# Fitting a nanobody to a Blautia HPr family protein

The site on this target, a PTS HPr component family protein from Blautia, mixes greasy and charged chemistry. Exposed leucines, isoleucines and a tryptophan lie beside a lysine and acidic loop residues. A binder has to cover the nonpolar surface while compensating the polar groups for the water they lose.

Target sequence: MCERTVRFSEINEIKEFVSAACRCKFDIDVVSGRIVIDAKSILGMLSLNWDEELRVVYEEQDPQFENVLQKYMTS

Starting nanobody (VHH): QLQLVESGGGLVQAGGSLRLSCTASGSASLMGWFRQGPGKEREFVAVIDTDDGDTYYVDSVKGRFTISRDNAKNTLYLQMNSLKSEDTAVYYCAAHLYGQGRWDYWGKGTRVTVSS

The predicted pose of the binder on its target:
């Protein structure tokens, strides 16, 4: 199980992240406080406050997804 | 500070139409509509990217609602067609400023009631 902390500042970053998540065959969750949403849901992601640190939780590693995550990682 | 003023709510029979308006006092990177039904949490309805015009809708309103923007008037619209009783809610205009990544600006809301 993998977990990364990320932060976004504009919609194009969200579009890139969701697109990368959608290419993965495994589930990816985004946690904002008590809220858990599906990273593959553009609507769910757009509804969040992205400038907060978000926890991305997933079970498998995918090199393309990891490359996108690294762009937005906070730690 | 960005100010958002909604209008256009009212009582309408199921199957009817309403057009909501939201006038903004300044520019935003995203503008959208949220709603809160009786006894429910506020939910996303529709959003427009003000730069490229891309639109996004919750599945329950796709094909019935259209979000649009008049840049000259700095006004956001929500055209609601084929209204259902489940669309009854207070509708909020909201905005997301450039570079902030947060829904910080909200209107006071406009009530839409759909009767059967």
């Amino acid at each position: 199980m993998c977990e990364r902390t990320v932060r976004f500042s504009e919609i194009n970053e969200i579009k890139e992240f969701v697109s990368a998540a959608c290419r993965c065959k495994f589930d990816i969750d985004v946690v904002s406080g008590r809220i858990v949403i599906d990273a593959k849901s553009i609507l769910g992601m757009l509804s969040l406050n992205w400038d907060e640190e978000l926890r991305v939780v997933y079970e498998e590693q995918d090199p393309q997804f990891e490359n996108v995550l690294q762009k937005y990682m906070t730690s | 500070q960005l100010q958002l003023v909604e209008s256009g709510g009212g009582l309408v029979q199921a199957g009817g139409s309403l057009r909501l308006s939201c006038t903004a006092s300044g520019s935003a990177s995203l503008m959208g509509w949220f709603r809160q039904g009786p006894g429910k949490e506020r939910e996303f309805v529709a959003v427009i990217d003000t730069d490229d015009g891309d639109t996004y809708y919750v599945d329950s309103v796709k094909g019935r609602f259209t979000i649009s923007r008049d840049n000259a008037k700095n006004t956001l619209y929500l055209q609601m067609n084929s209204l259902k009783s489940e669309d009854t809610a207070v509708y909020y205009c909201a905005a997301h400023l450039y570079g902030q990544g947060r829904w910080d600006y909200w209107g006071k809301g406009t009530r839409v009631t759909v009767s059967s």

Every structure and binding outcome here comes from prediction, with nothing measured. Residues are numbered sequentially along each chain, not by an antibody scheme. Mutations are always in the binder, and each variant is compared with its parent, the best design so far.

At the start, binder Phe44 and Tyr56 cover a helical patch formed by target Ile42, Leu43, Leu46 and Ser47. Binder Asp49, Asp52 and Asp54 form salt bridges with target Lys15, and binder Leu30 touches target Ile11 and Trp50. The binder's His96, Gly101, Arg102 and Trp103 meet the target stretch from Leu46 to Glu52.

## Target Trp50 and the helical patch

The first variant combines D51G and H96I. Binder Asp51 has no steady target contact, while His96 rests against target Trp50. The pair is predicted to improve binding and is carried forward. Gly51 makes no lasting contact either, Ile96 packs against target Trp50, and the backbone of binder Gly101 gains a hydrogen bond to target Asp51. A nonpolar side chain may suit the indole better than histidine does, but the credit cannot be divided between the mutations.

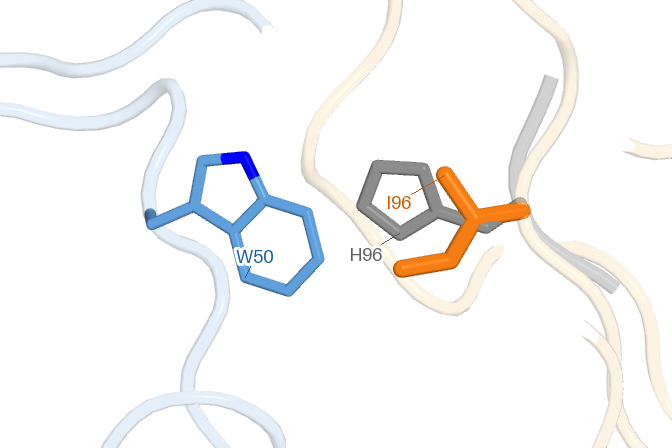
H96I beside target Trp50, with the old side chain in gray, the new one in orange and the target in blue. Dashes in these pictures mark polar contacts in a single prediction; the discussion ignores those that don't recur across predictions.

I96F puts an aromatic ring in place of the isoleucine touching target Trp50. The variant is expected to be a weaker binder, so Ile96 stays. No reliable bound arrangement emerges, which leaves no contacts to interpret. The larger, rigid ring may fit this space poorly.

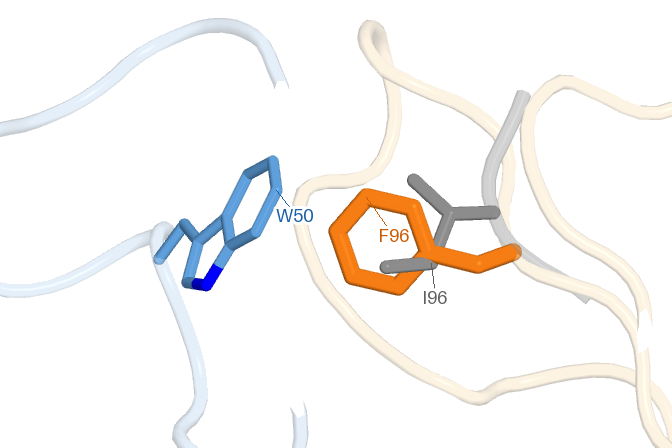
I96F with target Trp50.

V47T and Y56H come together. Binder Val47 only grazes target Leu46, whereas Tyr56 lies across target Ile42, Leu43 and Leu46. The combination is predicted to be deleterious and is dropped. Thr47 and His56 keep the same partners, so the contacts do not explain the result. Both mutations add polarity beside aliphatic side chains, which could make burial less favorable.

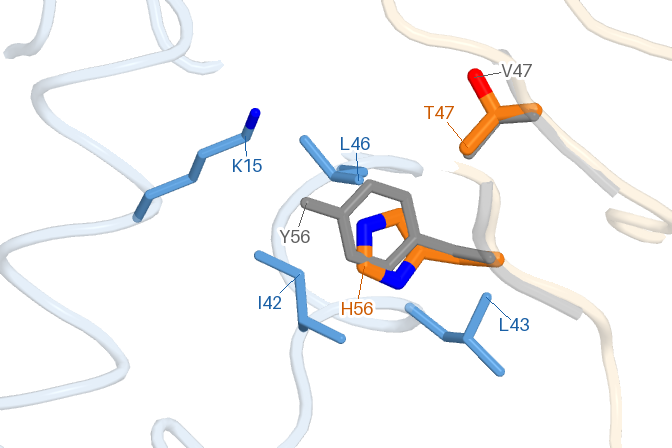
Y56H and V47T with target Lys15, Ile42, Leu43 and Leu46.

## The edges of the interface

D104G removes a binder carboxylate that has no stable contact with the target. It is predicted to be highly advantageous and joins the parent. Gly104 has no steady partner either, so direct contacts offer no explanation. Glycine may let the preceding residues settle more comfortably, or losing a negative charge may ease the approach to the target's acidic loop.

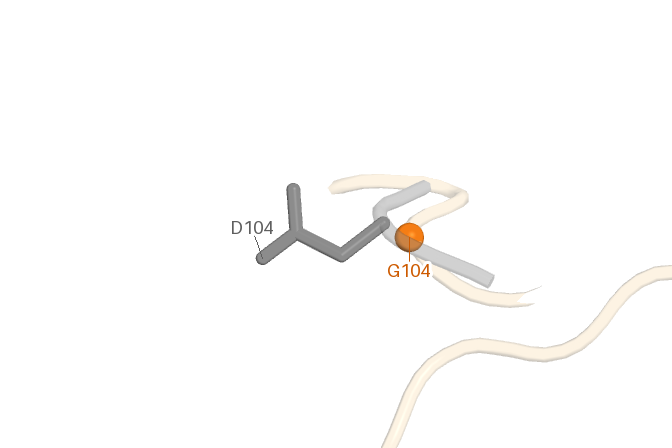
D104G, with no target residue near enough to be drawn.

S29R replaces a serine that also lacks a steady partner with a long, positively charged side chain. It is predicted to be beneficial and is kept. Arg29 forms a salt bridge with target Glu10, lies against Ile11 and hydrogen-bonds to Asn12, while binder Leu30 recovers its starting contact with target Trp50. Arginine's hydrocarbon stem and charged tip match this mixed surface, apparently outweighing the nearby like charge of target Lys15.

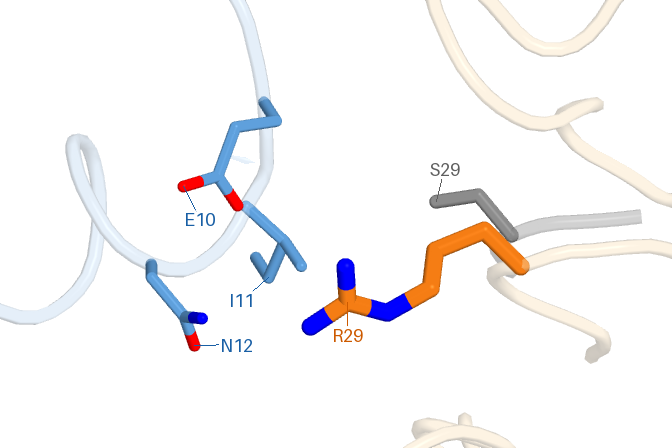
S29R with target Glu10, Ile11 and Asn12.

## Along the target loop from Asn49 to Glu52

G101A adds a methyl group to a glycine whose backbone hydrogen-bonds to the backbone of target Trp50 and to target Asp51. The mutation is predicted to impair binding severely. Ala101 keeps the Trp50 bond and presses against target Ser9, Trp50 and Asp51, but the Asp51 bond disappears, as does the salt bridge from binder Arg29 to target Glu10. Even a methyl may disturb the loop's shape or its close approach.

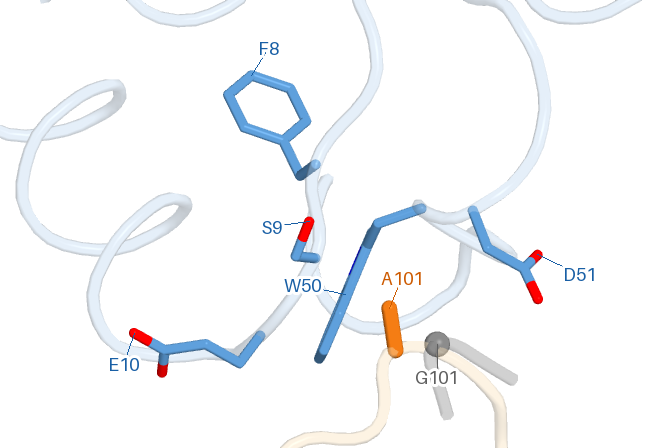
G101A among target Phe8, Ser9, Glu10, Trp50 and Asp51.

On the same parent, G51D restores aspartate at a binder position without steady contacts, and I96F replaces the isoleucine against target Trp50. This variant is expected to be a much weaker binder. Phe96 still reaches that tryptophan, but binder Arg29, Gly101 and Arg102 lose polar links to target Glu10, Asp51 and Glu52, respectively. The ring may displace its neighbors, although I96F alone was tried on a different parent and the share due to G51D is unknown.

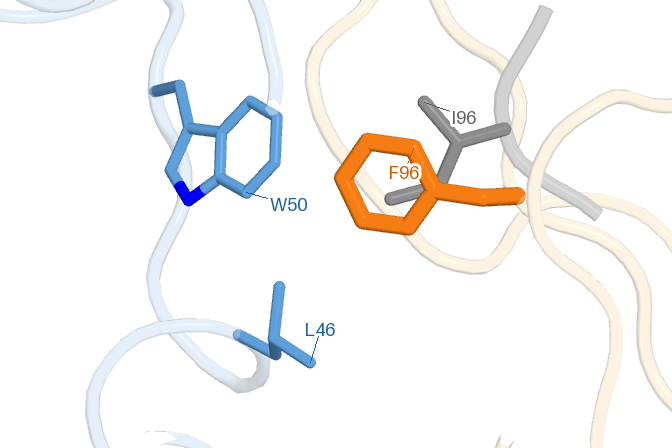
I96F with target Leu46 and Trp50.

G101H introduces an imidazole where glycine bonds through its backbone to target Trp50 and Asp51. It is predicted to be strongly damaging. His101 packs against both and hydrogen-bonds to target Asp51 and the backbone of target Ser9. The original backbone bonds are gone, along with binder Arg102's salt bridge to target Glu52. Side-chain bonds seem a poor substitute for the glycine arrangement.

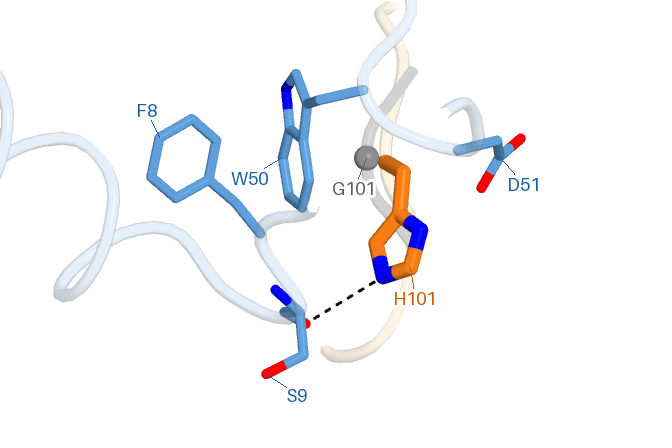
G101H with target Phe8, Ser9, Trp50 and Asp51.

G101I gives the same glycine, the backbone partner of target Trp50 and Asp51, a branched hydrocarbon. The change is predicted to be highly deleterious. Ile101 touches target Phe8, Ser9, Glu10, Ile11, Ile14, Trp50 and Asp51, yet loses the backbone bonds, and binder Leu30 and Ile96 come away from the tryptophan. The broad new contact probably comes at the expense of the surrounding fit.

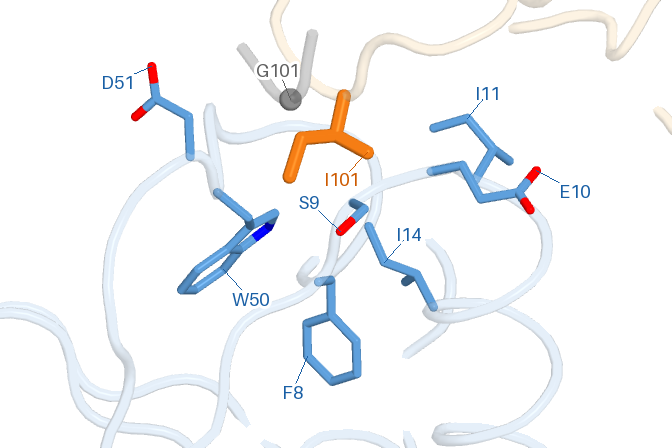
G101I among target Phe8, Ser9, Glu10, Ile11, Ile14, Trp50 and Asp51.

G101S places a small polar side chain at this link to target Trp50 and Asp51. It is predicted to impair binding, though less than the preceding replacements, and Gly101 stays. Ser101 touches both residues and hydrogen-bonds to the aspartate, but lacks glycine's backbone bonds. Since alanine retains the Trp50 bond and fares worse, that bond alone cannot explain the preference for glycine.

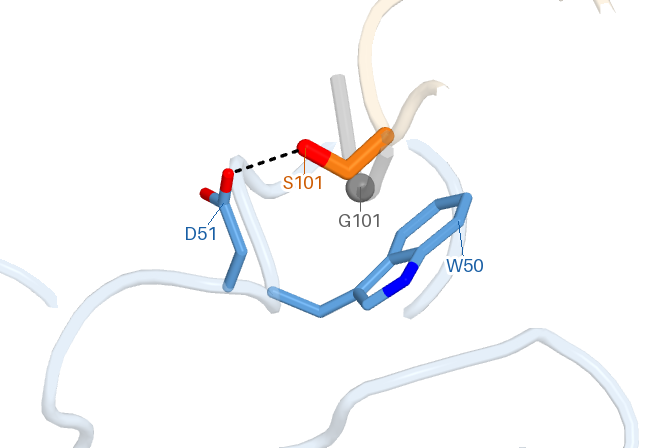
G101S with target Trp50 and Asp51.

R102E reverses the charge of an arginine that touches target Asn49 and forms salt bridges with target Asp51 and Glu52. A weaker binder is expected, and the parent stands. Glu102 packs against and hydrogen-bonds to target Asn49, but the salt bridges vanish. The likely cost is the loss of charge complementarity with this acidic loop.

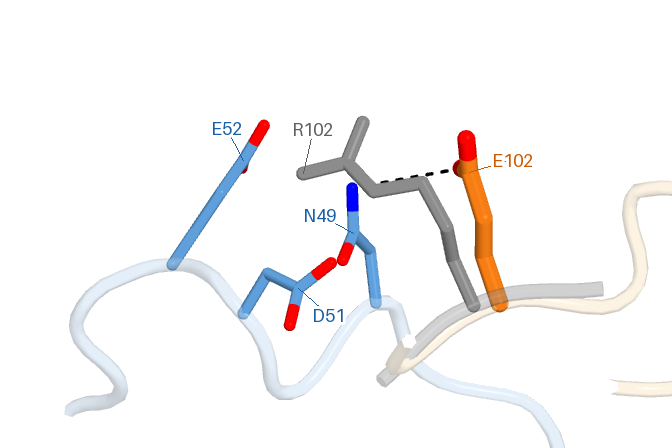
R102E with target Asn49, Asp51 and Glu52.

## Target Lys15 and the neighboring helix

D52W exchanges a binder aspartate, paired with target Lys15, for a bulky indole. It is predicted to be very damaging and is not kept. Trp52 finds no steady partner, binder Arg29 loses its polar bonds to target Glu10 and Asn12, and binder Leu30 leaves target Trp50. The remaining aspartates around the lysine apparently cannot compensate, though lost charge and added bulk are not separable here.

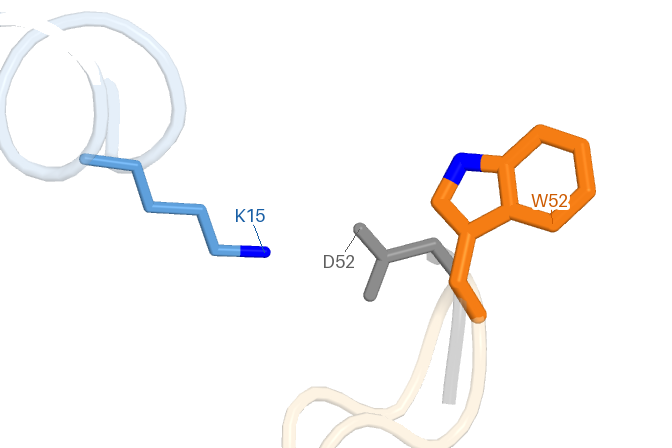
D52W with target Lys15.

Y56N shortens the tyrosine that, in this parent, covers target Ile42 and Leu43. The mutation is predicted to impair binding greatly. Asn56 reaches only the leucine, and binder Arg29 and Leu30 lose the same contacts as in the previous variant. Together with the histidine variant, this suggests that the patch favors a broad, largely nonpolar ring.

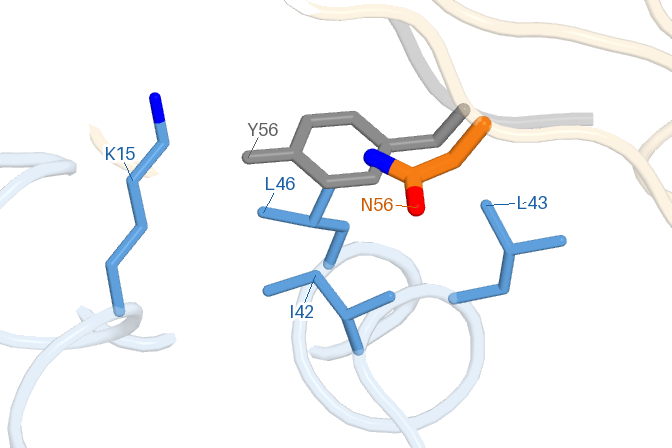
Y56N with target Lys15, Ile42, Leu43 and Leu46.

## Between target Ile11 and Trp50

R29P substitutes proline for the arginine that engages target Glu10, Ile11 and Asn12. It is predicted to be deleterious, so Arg29 remains. Pro29 makes no lasting contact, and binder Leu30 loses its packing against target Trp50. This resembles the earlier state with serine and suggests that arginine both supplies contacts and helps position its neighbor.

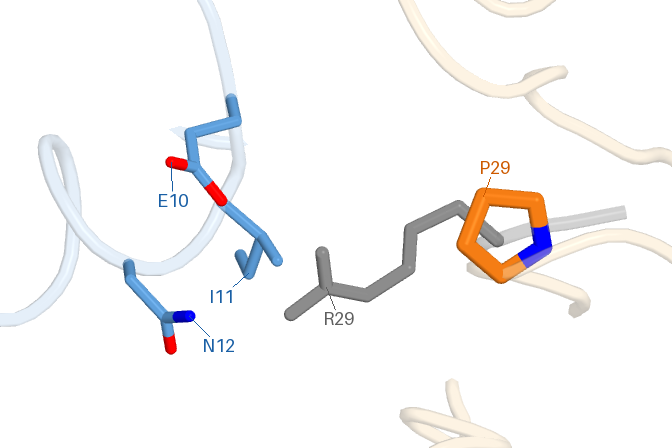
R29P with target Glu10, Ile11 and Asn12.

L30W enlarges the leucine that spans target Ile11 and Trp50. The result is expected to be a far weaker binder. Trp30 lies against target Ile11, Lys15 and Leu46 instead, while target Trp50 also loses its packing with binder Ile96 and its backbone pairing with binder Gly101, though a different hydrogen bond to that glycine appears. The indole may be too large for leucine's place.

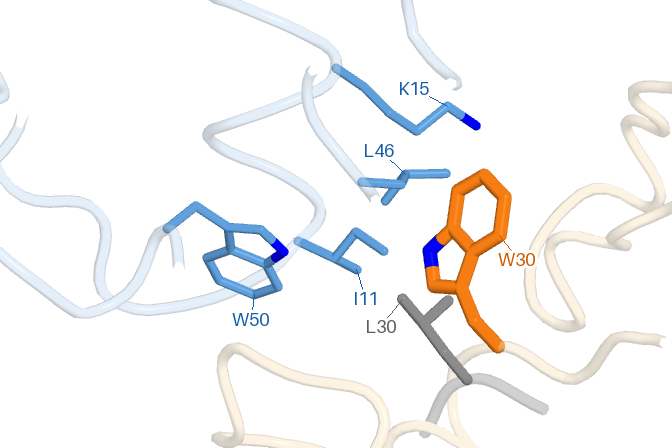
L30W with target Ile11, Lys15, Leu46 and Trp50.

R29A and G101S together alter the arginine facing target Glu10, Ile11 and Asn12 and the glycine bonded to target Trp50 and Asp51. The pair is predicted to be severely damaging. The modelled complex is too uncertain for contacts to be assigned. G101S alone costs less on this same parent, so trimming the arginine probably adds to the harm.

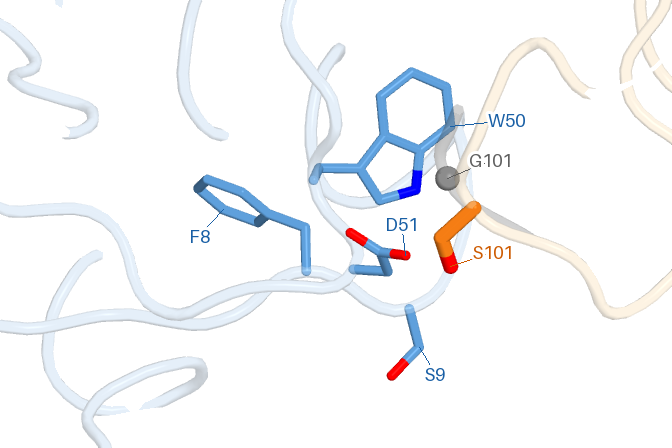
G101S with target Phe8, Ser9, Trp50 and Asp51.

G101P constrains the backbone that hydrogen-bonds to target Trp50 and Asp51. It is predicted to impair binding sharply. Pro101 touches both residues without bonding to them, and binder Arg29 and Arg102 lose their salt bridges to target Glu10 and Glu52, respectively. Proline has no amide hydrogen and cannot adopt many of glycine's conformations, and either limitation could matter.

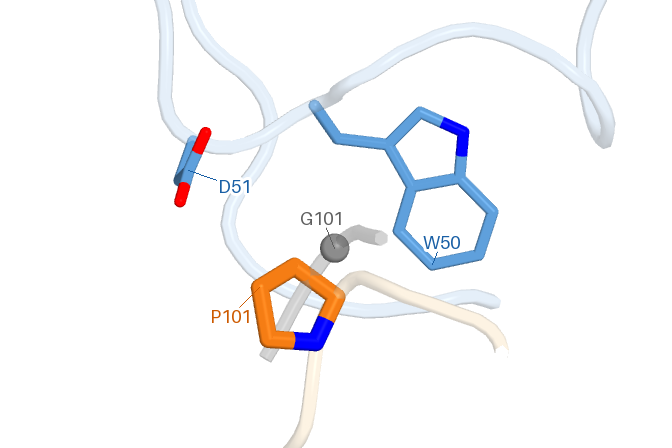
G101P with target Trp50 and Asp51.

L30Y puts a phenol where leucine contacts target Ile11 and Trp50. This mutation is predicted to be strongly deleterious, and Leu30 stays. Tyr30 keeps both partners and hydrogen-bonds to the isoleucine's backbone. However, binder Arg29 lets go of target Ile11 and Asn12, and target Lys15 trades its salt bridge with binder Asp49 for contact with binder Tyr56. As with tryptophan, extra bulk seems to rearrange the neighbors.

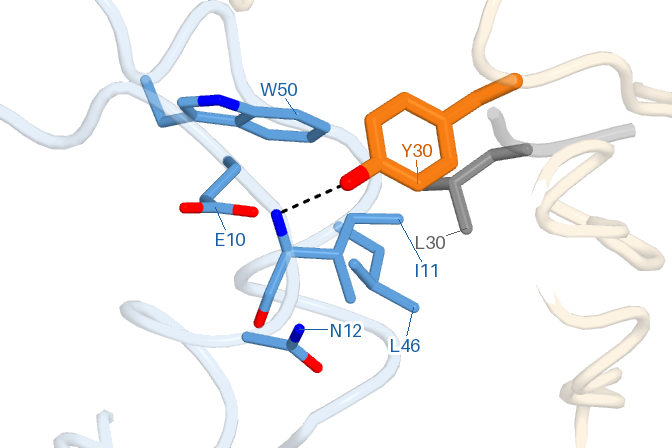
L30Y with target Glu10, Ile11, Asn12, Leu46 and Trp50.

R29E reverses the charge facing target Glu10, Ile11 and Asn12, while Q100G removes a side chain that only brushes target Ser9, Trp50 and Asp51. The variant is expected to be a weaker binder and is set aside. Glu29 packs against target Glu10 and Ile11 and bonds to the latter's backbone, and Gly100 just skims target Asp51. Repulsion between the glutamates is a plausible cause, but neither mutation is tested alone.

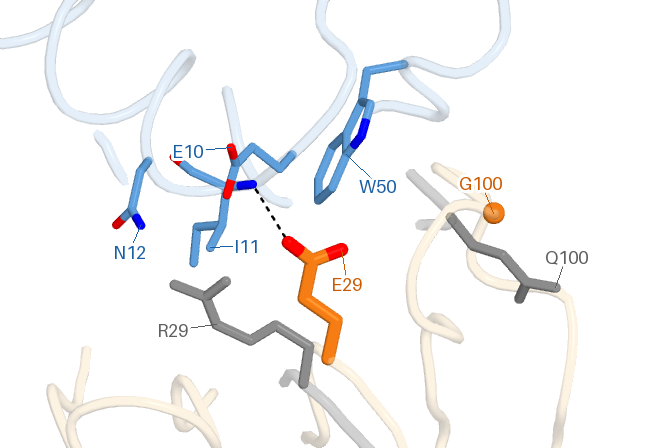
R29E and Q100G with target Glu10, Ile11, Asn12 and Trp50.

## The whole interface

The best design carries S29R, D51G, H96I and D104G. It is expected to be a much stronger binder than the starting nanobody, and its interface is predicted with confidence.

Final sequence: QLQLVESGGGLVQAGGSLRLSCTASGSARLMGWFRQGPGKEREFVAVIDTGDGDTYYVDSVKGRFTISRDNAKNTLYLQMNSLKSEDTAVYYCAAILYGQGRWGYWGKGTRVTVSS

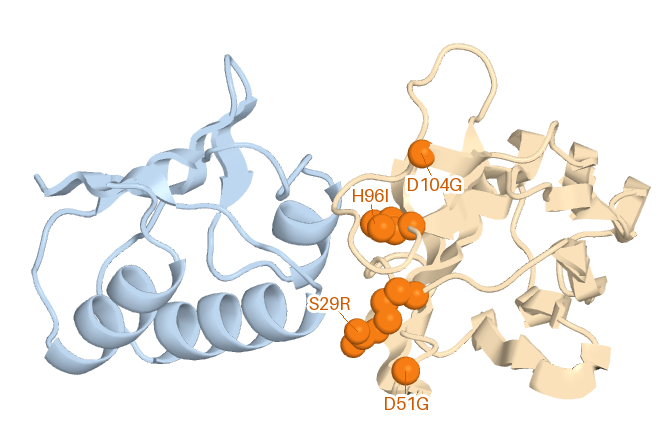
The final complex, with the target in pale blue, the binder in pale orange and the side chains that differ from the start as orange spheres.

The predictions favor a binder that meets target Trp50 with medium-sized aliphatic side chains, Leu30 and Ile96, and with the bare backbone of Gly101. On the helical patch they favor the aromatic cover of binder Tyr56. Binder Phe44 also packs there and Trp103 bonds to the backbone of target Leu46, although neither is varied.

Around this core, the favored charges are complementary: binder Arg29 for target Glu10, binder Arg102 for target Asp51 and Glu52, and binder Asp52, alongside the untested Asp49 and Asp54, for target Lys15. Away from direct contact, glycine is strongly preferred to aspartate at binder position 104.

The binder changes that the predictions disfavor are every side chain tried at 101, large aromatic rings at 30 or 96, a small polar residue at 56, and removal or reversal of the paired charges. New contacts at a mutated residue tend to count for little when its neighbors lose theirs.